# Antibody mutations against a Sphingomonas cold shock domain-containing protein

Target: MLFGKIQKFDEVSGKGIIKPENGNAELHFEKSAVNWGDATTPKTDRRLSYEVGKNDAGADCAVKLQPA

Starting Fv, with heavy and light chains each numbered sequentially: VH: QVQLKESGPGLVAPSQSLSITCTVSYFSLTGFDVNWIRQPPGKGLEWLGMIDAGGSTYYNSALKSRLSITKDNSKSQVFLKMNSLQTDDTARYYCARGFGFFSPRSLIDRWGQGTLVTVSA VL: DIQMTQTTSSLSASLGDRVTISCRASHDVGKFLNWYQQKPDGTLKLLIYYAKKLDPGVPSRFSGSGSGTDYSLTISNLEQEDVATYFCQQNNNLPYTFGGGTKLEIK

Predicted structure:
Amino acid sequence: MLFGKIQKFDEVSGKGIIKPENGNAELHFEKSAVNWGDATTPKTDRRLSYEVGKNDAGADCAVKLQPA
Amino acid sequence: QVQLKESGPGLVAPSQSLSITCTVSYFSLTGFDVNWIRQPPGKGLEWLGMIDAGGSTYYNSALKSRLSITKDNSKSQVFLKMNSLQTDDTARYYCARGFGFFSPRSLIDRWGQGTLVTVSA
Amino acid sequence: DIQMTQTTSSLSASLGDRVTISCRASHDVGKFLNWYQQKPDGTLKLLIYYAKKLDPGVPSRFSGSGSGTDYSLTISNLEQEDVATYFCQQNNNLPYTFGGGTKLEIK
């Protein structure tokens, strides 16, 4: 189980960057991969769990982002 | 921490080609853009071009005929080549991470330290 | 190309002051306007993006404002570490272009 925090997120584009806690690589993510029930901007100071997945182009991205 | 580091030749003779390598850490070149920017001594910043996550390249039209940007995703390296150098190409050359919130726009959010290139006979 | 103009090239202020740095674009940049800090050693750091958004880790005494062609960076409660040159930059149109910079000094 990987943990991190959202570094940047843009509501209009639905794209963001997550910073891992353990010094691993930063990953991009899509809003559709986020599950916290809130319809608004994700909080950048909240700890999240996530998994590494692949986007449509085969690049590593964060998926299944949830409150930890 | 996200890190970008430029490695270049230092001194280059006029009419020769410049090659600079940007080595990146703690992010994948398949998920992010890399931009190249230069700053002549005592002057402002000039965007040279970029290579995006998907490998597409964009160049400052003023320099496009002399520039080539390529990358090797598996080595985490991006390469800048500039031909036909003249003394006014003397500058500090930076690579910088970008992110495409609104493609094709790239937000430059992390910078390398830059490497000085002097073009002199 | 979109020209970015910072009419003030140098600014001197005291600790604790509030300073405002202006930036004007030759064309509407749609809030695709960013602010960078360059320390004397040449190190560059993003402060503000999309005109008003604070990059993580940047002190809240930095703020951005503006739209269209006119933008500003405000530094409240000036500290010694704020001695730097500040550049605006547009990423609305290629090529991306920078203002000429505003050098901030503490008197």

All structures and binding outcomes here are computed, not measured.

## CDR-H3 and its surroundings

Heavy F99 rests on target K15, G16, I17 and H28, while heavy G100 grazes K15 and light Y49 lies against K8. With heavy F99Y/G100N and light Y49Q, does the binder hold on any differently?

Prediction: Yes, it holds on better, and becomes the working design. Heavy Y99 adds a hydrogen bond to the target G16 backbone, heavy N100 makes a backbone hydrogen bond with K15, and light K53 bonds to the F9 backbone. These may outweigh light Q49's looser contact with K8.

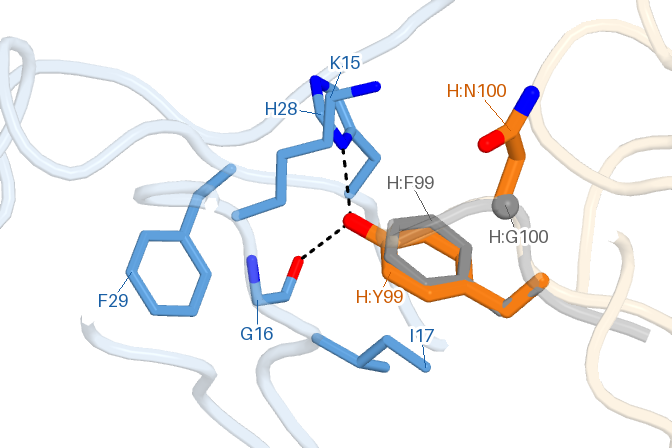
Heavy F99Y/G100N beside target K15, G16, I17 and H28, with old side chains gray, new ones orange and target residues blue. Dashes in these pictures mark polar contacts in a single prediction; the text follows the consensus of the predictions, so the two can differ.

Besides heavy N100's bond to target K15, heavy F101 covers K8, F9, D10 and K15, and heavy F102 covers D10, V12 and S13. Is heavy N100K/F101K/F102Y likely to make the binder stickier?

Prediction: No, likely far less sticky, with no reliable pose. Two added lysines near target K8 and K15 may be repelled.

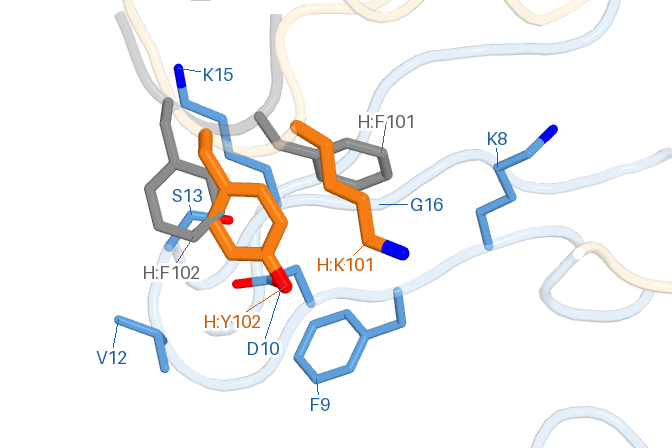
Heavy F101K/F102Y overlaid on the working pose near target K8, D10, V12 and K15.

Heavy Y26 touches target G23, heavy Y99 bonds to G16, and light K53 engages F9 and D10. Would heavy Y26G/Y99F with light K53R make binding worse or better?

Prediction: Worse. Light R53 keeps the salt bridge to target D10, but the G23 contact and the bonds to G16 and F9 disappear. Any of these losses could contribute.

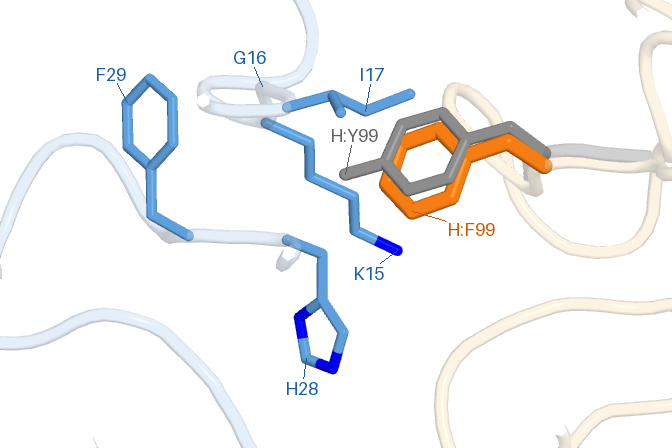
Heavy Y99F beside target K15, G16, I17 and H28.

Heavy Y26 meets target G23, heavy Y99 spans K15 to I17 and H28, and heavy F101 reaches K8, F9 and S13. Does heavy Y26M/Y99L/F101Y change the grip?

Prediction: Yes, it loses hold. Heavy M26 preserves its contacts, but heavy L99 retains only target I17 and H28. Heavy Y101 leaves K8, F9 and S13 for G16 and H28, and reduced coverage of K8 may be costly.

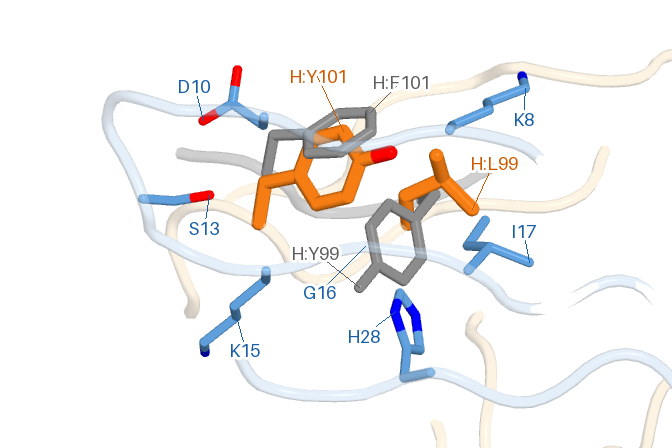
Heavy Y99L/F101Y among target K8, D10, K15, I17 and H28.

Heavy Y99 bonds to target G16, heavy F102 lies over D10, V12 and S13, and heavy R110 pairs with E26 but sits near positive K8. Is heavy Y99I/F102Y/R110N likely to be stickier?

Prediction: Yes, likely stickier, and it becomes the working design. Heavy I99 nestles against target K8 and I17, heavy Y102 adds a hydrogen bond to D10, and heavy N110 makes no lasting contact. Heavy G31 and F32 both engage H28. The new contacts and reduced repulsion plausibly outweigh the lost bonds to G16, K15 and E26, though no single mutation can be credited.

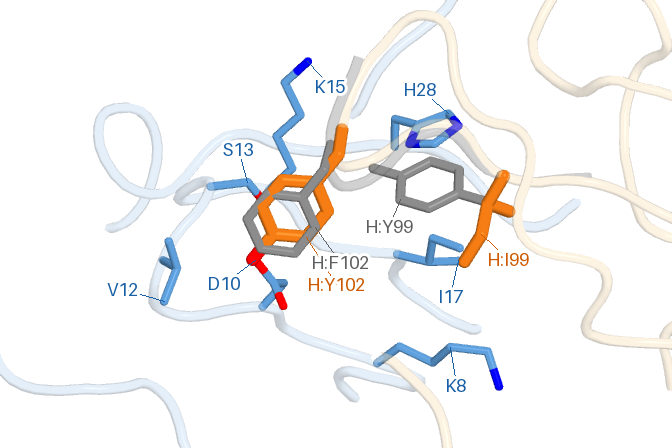
Heavy Y99I/F102Y beside target K8, D10, V12, S13 and I17.

Heavy S28 grazes target A25, heavy Y102 bonds to D10, and heavy D109 forms a salt bridge with K8. Would heavy S28L/Y102I/D109L weaken or strengthen binding?

Prediction: Weaken it. Heavy L28 settles against target A25, but heavy I102 touches only V12, and heavy L109 meets K8 without offsetting its charge. Hydrocarbon side chains seem poor partners for these charged residues.

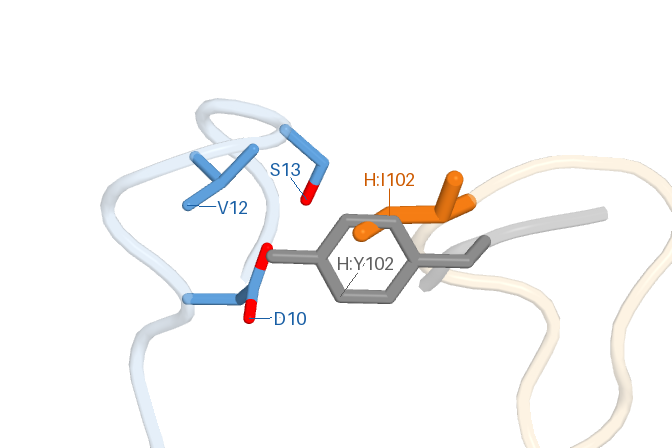
Heavy Y102I beside target D10, V12 and S13.

Heavy F101 spans target K8, D10 and K15 to I17, while heavy Y102 and D109 bond to D10 and K8 respectively. Does heavy F101L/Y102D/D109Y hold on any differently?

Prediction: Yes, it loses much of its hold. Heavy L101 keeps most contacts, but heavy D102 puts negative charge beside target D10, and heavy Y109 cannot form the K8 salt bridge. Poor charge matching is a likely cause.

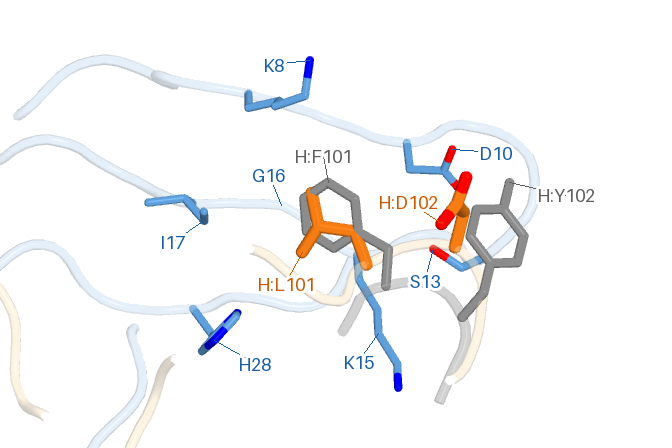
Heavy F101L/Y102D near target K8, D10, S13 and K15.

## CDR-H1 and the salt bridges

Heavy F32 lies against target I17, E26 and H28, heavy I99 against K8 and I17, and light D55 pairs with K8. Is heavy F32N/I99T with light D55R likely to be stickier?

Prediction: No, likely far less sticky, and the pose is uncertain. Smaller polar residues probably cover target I17 poorly, while arginine would repel K8.

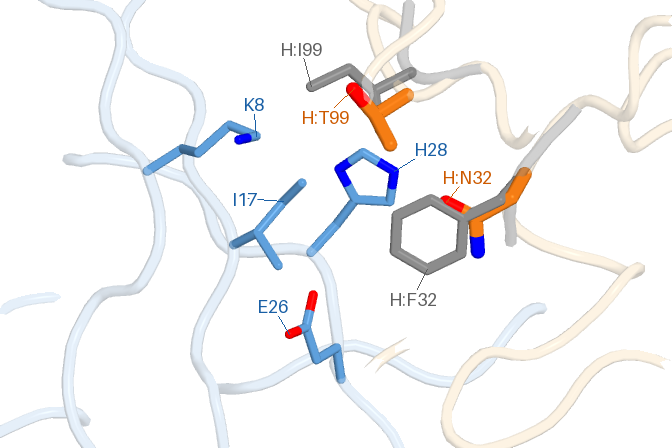
Heavy F32N/I99T overlaid on the working pose near target K8, I17, E26 and H28.

Heavy Y26 touches target G23, heavy G31 bonds through its backbone to H28, and light D55 neutralizes K8. Would heavy Y26H/G31Q with light D55G be worse or better?

Prediction: Far worse. Heavy H26 and Q31 add hydrogen bonds to the target G23 and D60 backbones, but light G55 loses contact and heavy F32 leaves E26. The new bonds apparently cannot compensate for these losses, including the K8 salt bridge.

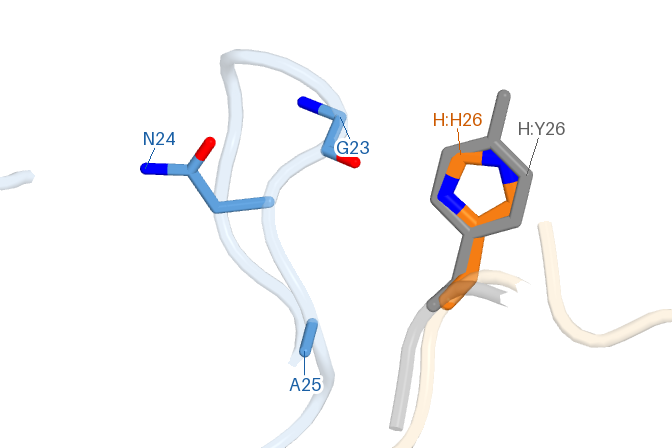
Heavy Y26H beside target G23, N24 and A25.

Heavy Y26 contacts target G23 and E26, heavy R97 forms a salt bridge with E26, and light Q49 brushes K8. Does heavy Y26I/R97S with light Q49E alter the hold?

Prediction: Yes, it weakens greatly, and no dependable pose emerges. Serine cannot balance target E26's charge, which may outweigh any attraction between light E49 and K8.

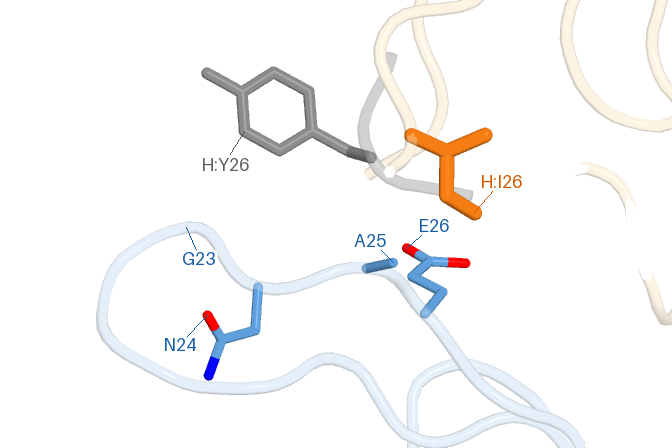
Heavy Y26I overlaid on the working pose near target G23 to E26.

Heavy F27 skims target A25 and E26, heavy R97 pairs with E26, and light P56 rests on K8. Is heavy F27Y/R97Q with light P56F likely to be stickier?

Prediction: No, likely far less sticky. Heavy Y27 stays peripheral, heavy Q97 offers target E26 only a neutral hydrogen bond, and light F56 touches T44 instead of K8. Loosening both E26 and K8 may explain the drop.

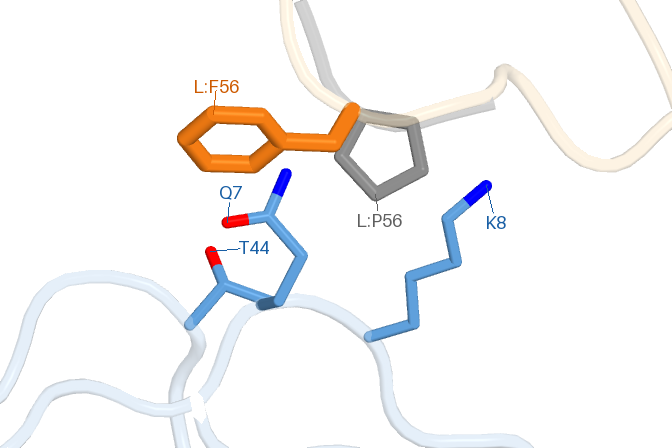
Light P56F with target Q7, K8 and T44.

## The aromatic side chains

Heavy T30 grazes target A59, while heavy F32 and F101 both cover I17 and nearby residues. Would heavy T30I/F32R/F101M hurt or help binding?

Prediction: It hurts greatly, and the binder finds no convincing pose. Replacing both rings with flexible chains, one charged, probably disrupts the packing around target I17.

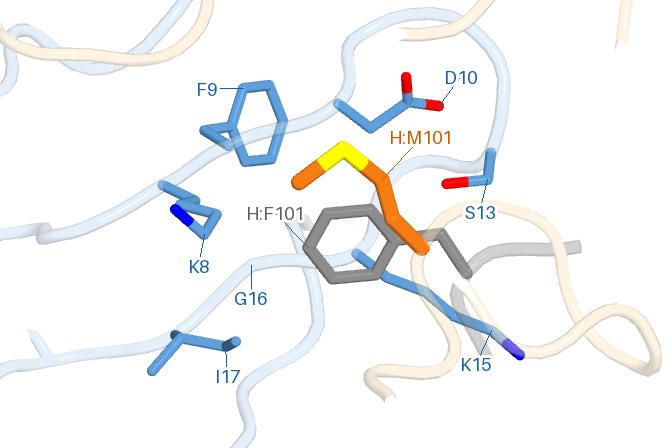
Heavy F101M overlaid on the working pose near target K8, D10, K15 and I17.

Heavy R97 pairs with target E26, heavy F101 lies across the K8 and K15 strands, and heavy Y102 bonds to D10. Does heavy R97Y/F101P/Y102F change the grip?

Prediction: Yes, it holds far less well, with no trustworthy pose. The mutations remove a charge, a broad ring and a hydroxyl, and proline may also distort the loop.

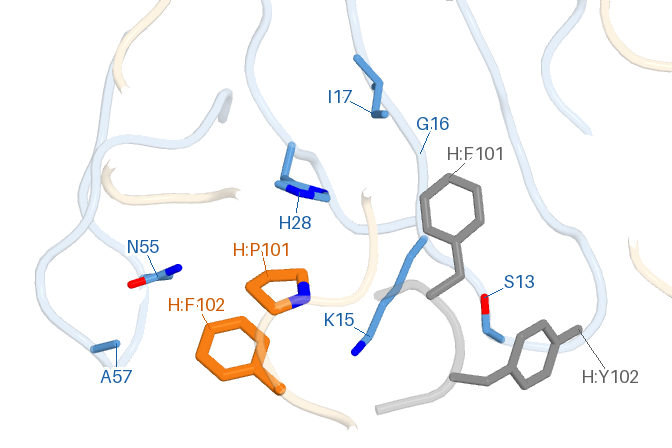
Heavy F101P/Y102F overlaid on the working pose near target S13, K15, I17 and H28.

Heavy F27 skims target A25 and E26, heavy Y102 and light K53 both engage D10, and light K53 also bonds to F9. Is heavy F27Q/Y102V with light K53P likely to be stickier?

Prediction: No, likely far less sticky. Heavy Q27 remains marginal, heavy V102 touches only target S13, and light P53 disengages. The binder shifts, pulling heavy V2 and Y26 off target E26, perhaps because D10 has lost both bonding partners.

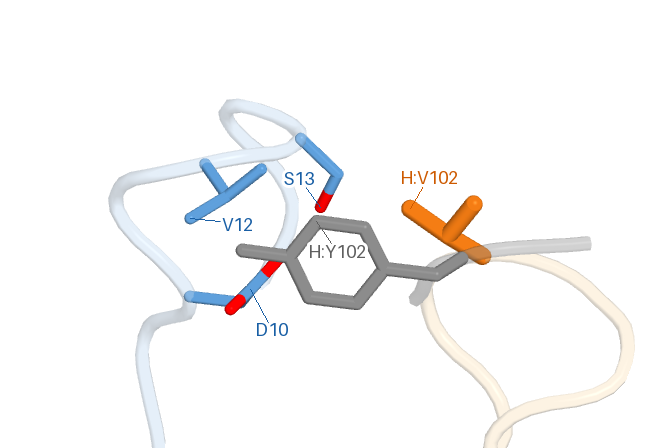
Heavy Y102V beside target D10, V12 and S13.

Heavy Y26 meets target G23 and E26, heavy F27 brushes A25, and heavy F32 covers I17, E26 and H28. Would heavy Y26H/F27L/F32L bind worse or better?

Prediction: Far worse, with the pose unresolved. Leucine may not fill the space of the heavy F32 ring, or the three mutations may reshape CDR-H1.

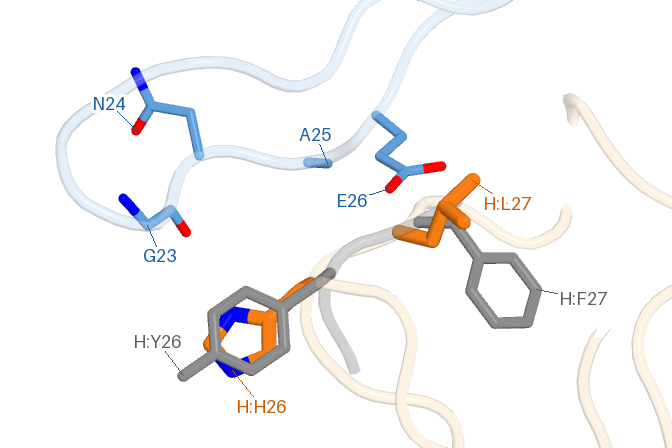
Heavy Y26H/F27L overlaid on the working pose near target G23 to E26.

## The whole interface

The best design carries heavy F99I/G100N/F102Y/R110N and light Y49Q. It is predicted to bind far better than the start, with a confidently modelled interface.

Final Fv: VH: QVQLKESGPGLVAPSQSLSITCTVSYFSLTGFDVNWIRQPPGKGLEWLGMIDAGGSTYYNSALKSRLSITKDNSKSQVFLKMNSLQTDDTARYYCARGINFYSPRSLIDNWGQGTLVTVSA VL: DIQMTQTTSSLSASLGDRVTISCRASHDVGKFLNWYQQKPDGTLKLLIQYAKKLDPGVPSRFSGSGSGTDYSLTISNLEQEDVATYFCQQNNNLPYTFGGGTKLEIK

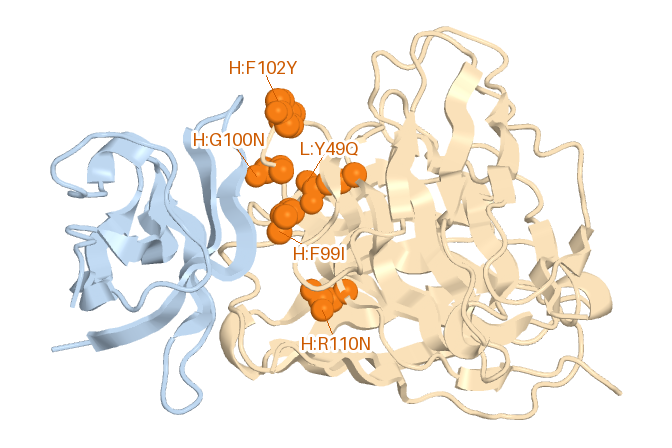
The final complex, with the target pale blue, the binder pale orange and side chains that differ from the start as orange spheres.

The predictions favor matched charges around a hydrophobic center, although every mutant combines mutations, so individual roles are inferred. Target K8 takes acidic partners at heavy D109 and light D55, with packing from light P56. Target D10 takes light K53's positive charge and heavy Y102's hydroxyl, while that tyrosine's ring covers V12 and S13. Target E26 takes a salt bridge from heavy R97 and a backbone bond from heavy Y26.

Around target I17, the predictions favor phenylalanines at heavy 32 and 101, with isoleucine at heavy 99. They disfavor shrinking or charging those rings, adding positive charge near target K8 or negative charge near D10, and trading the final design's salt bridges for hydrophobic contacts or peripheral hydrogen bonds.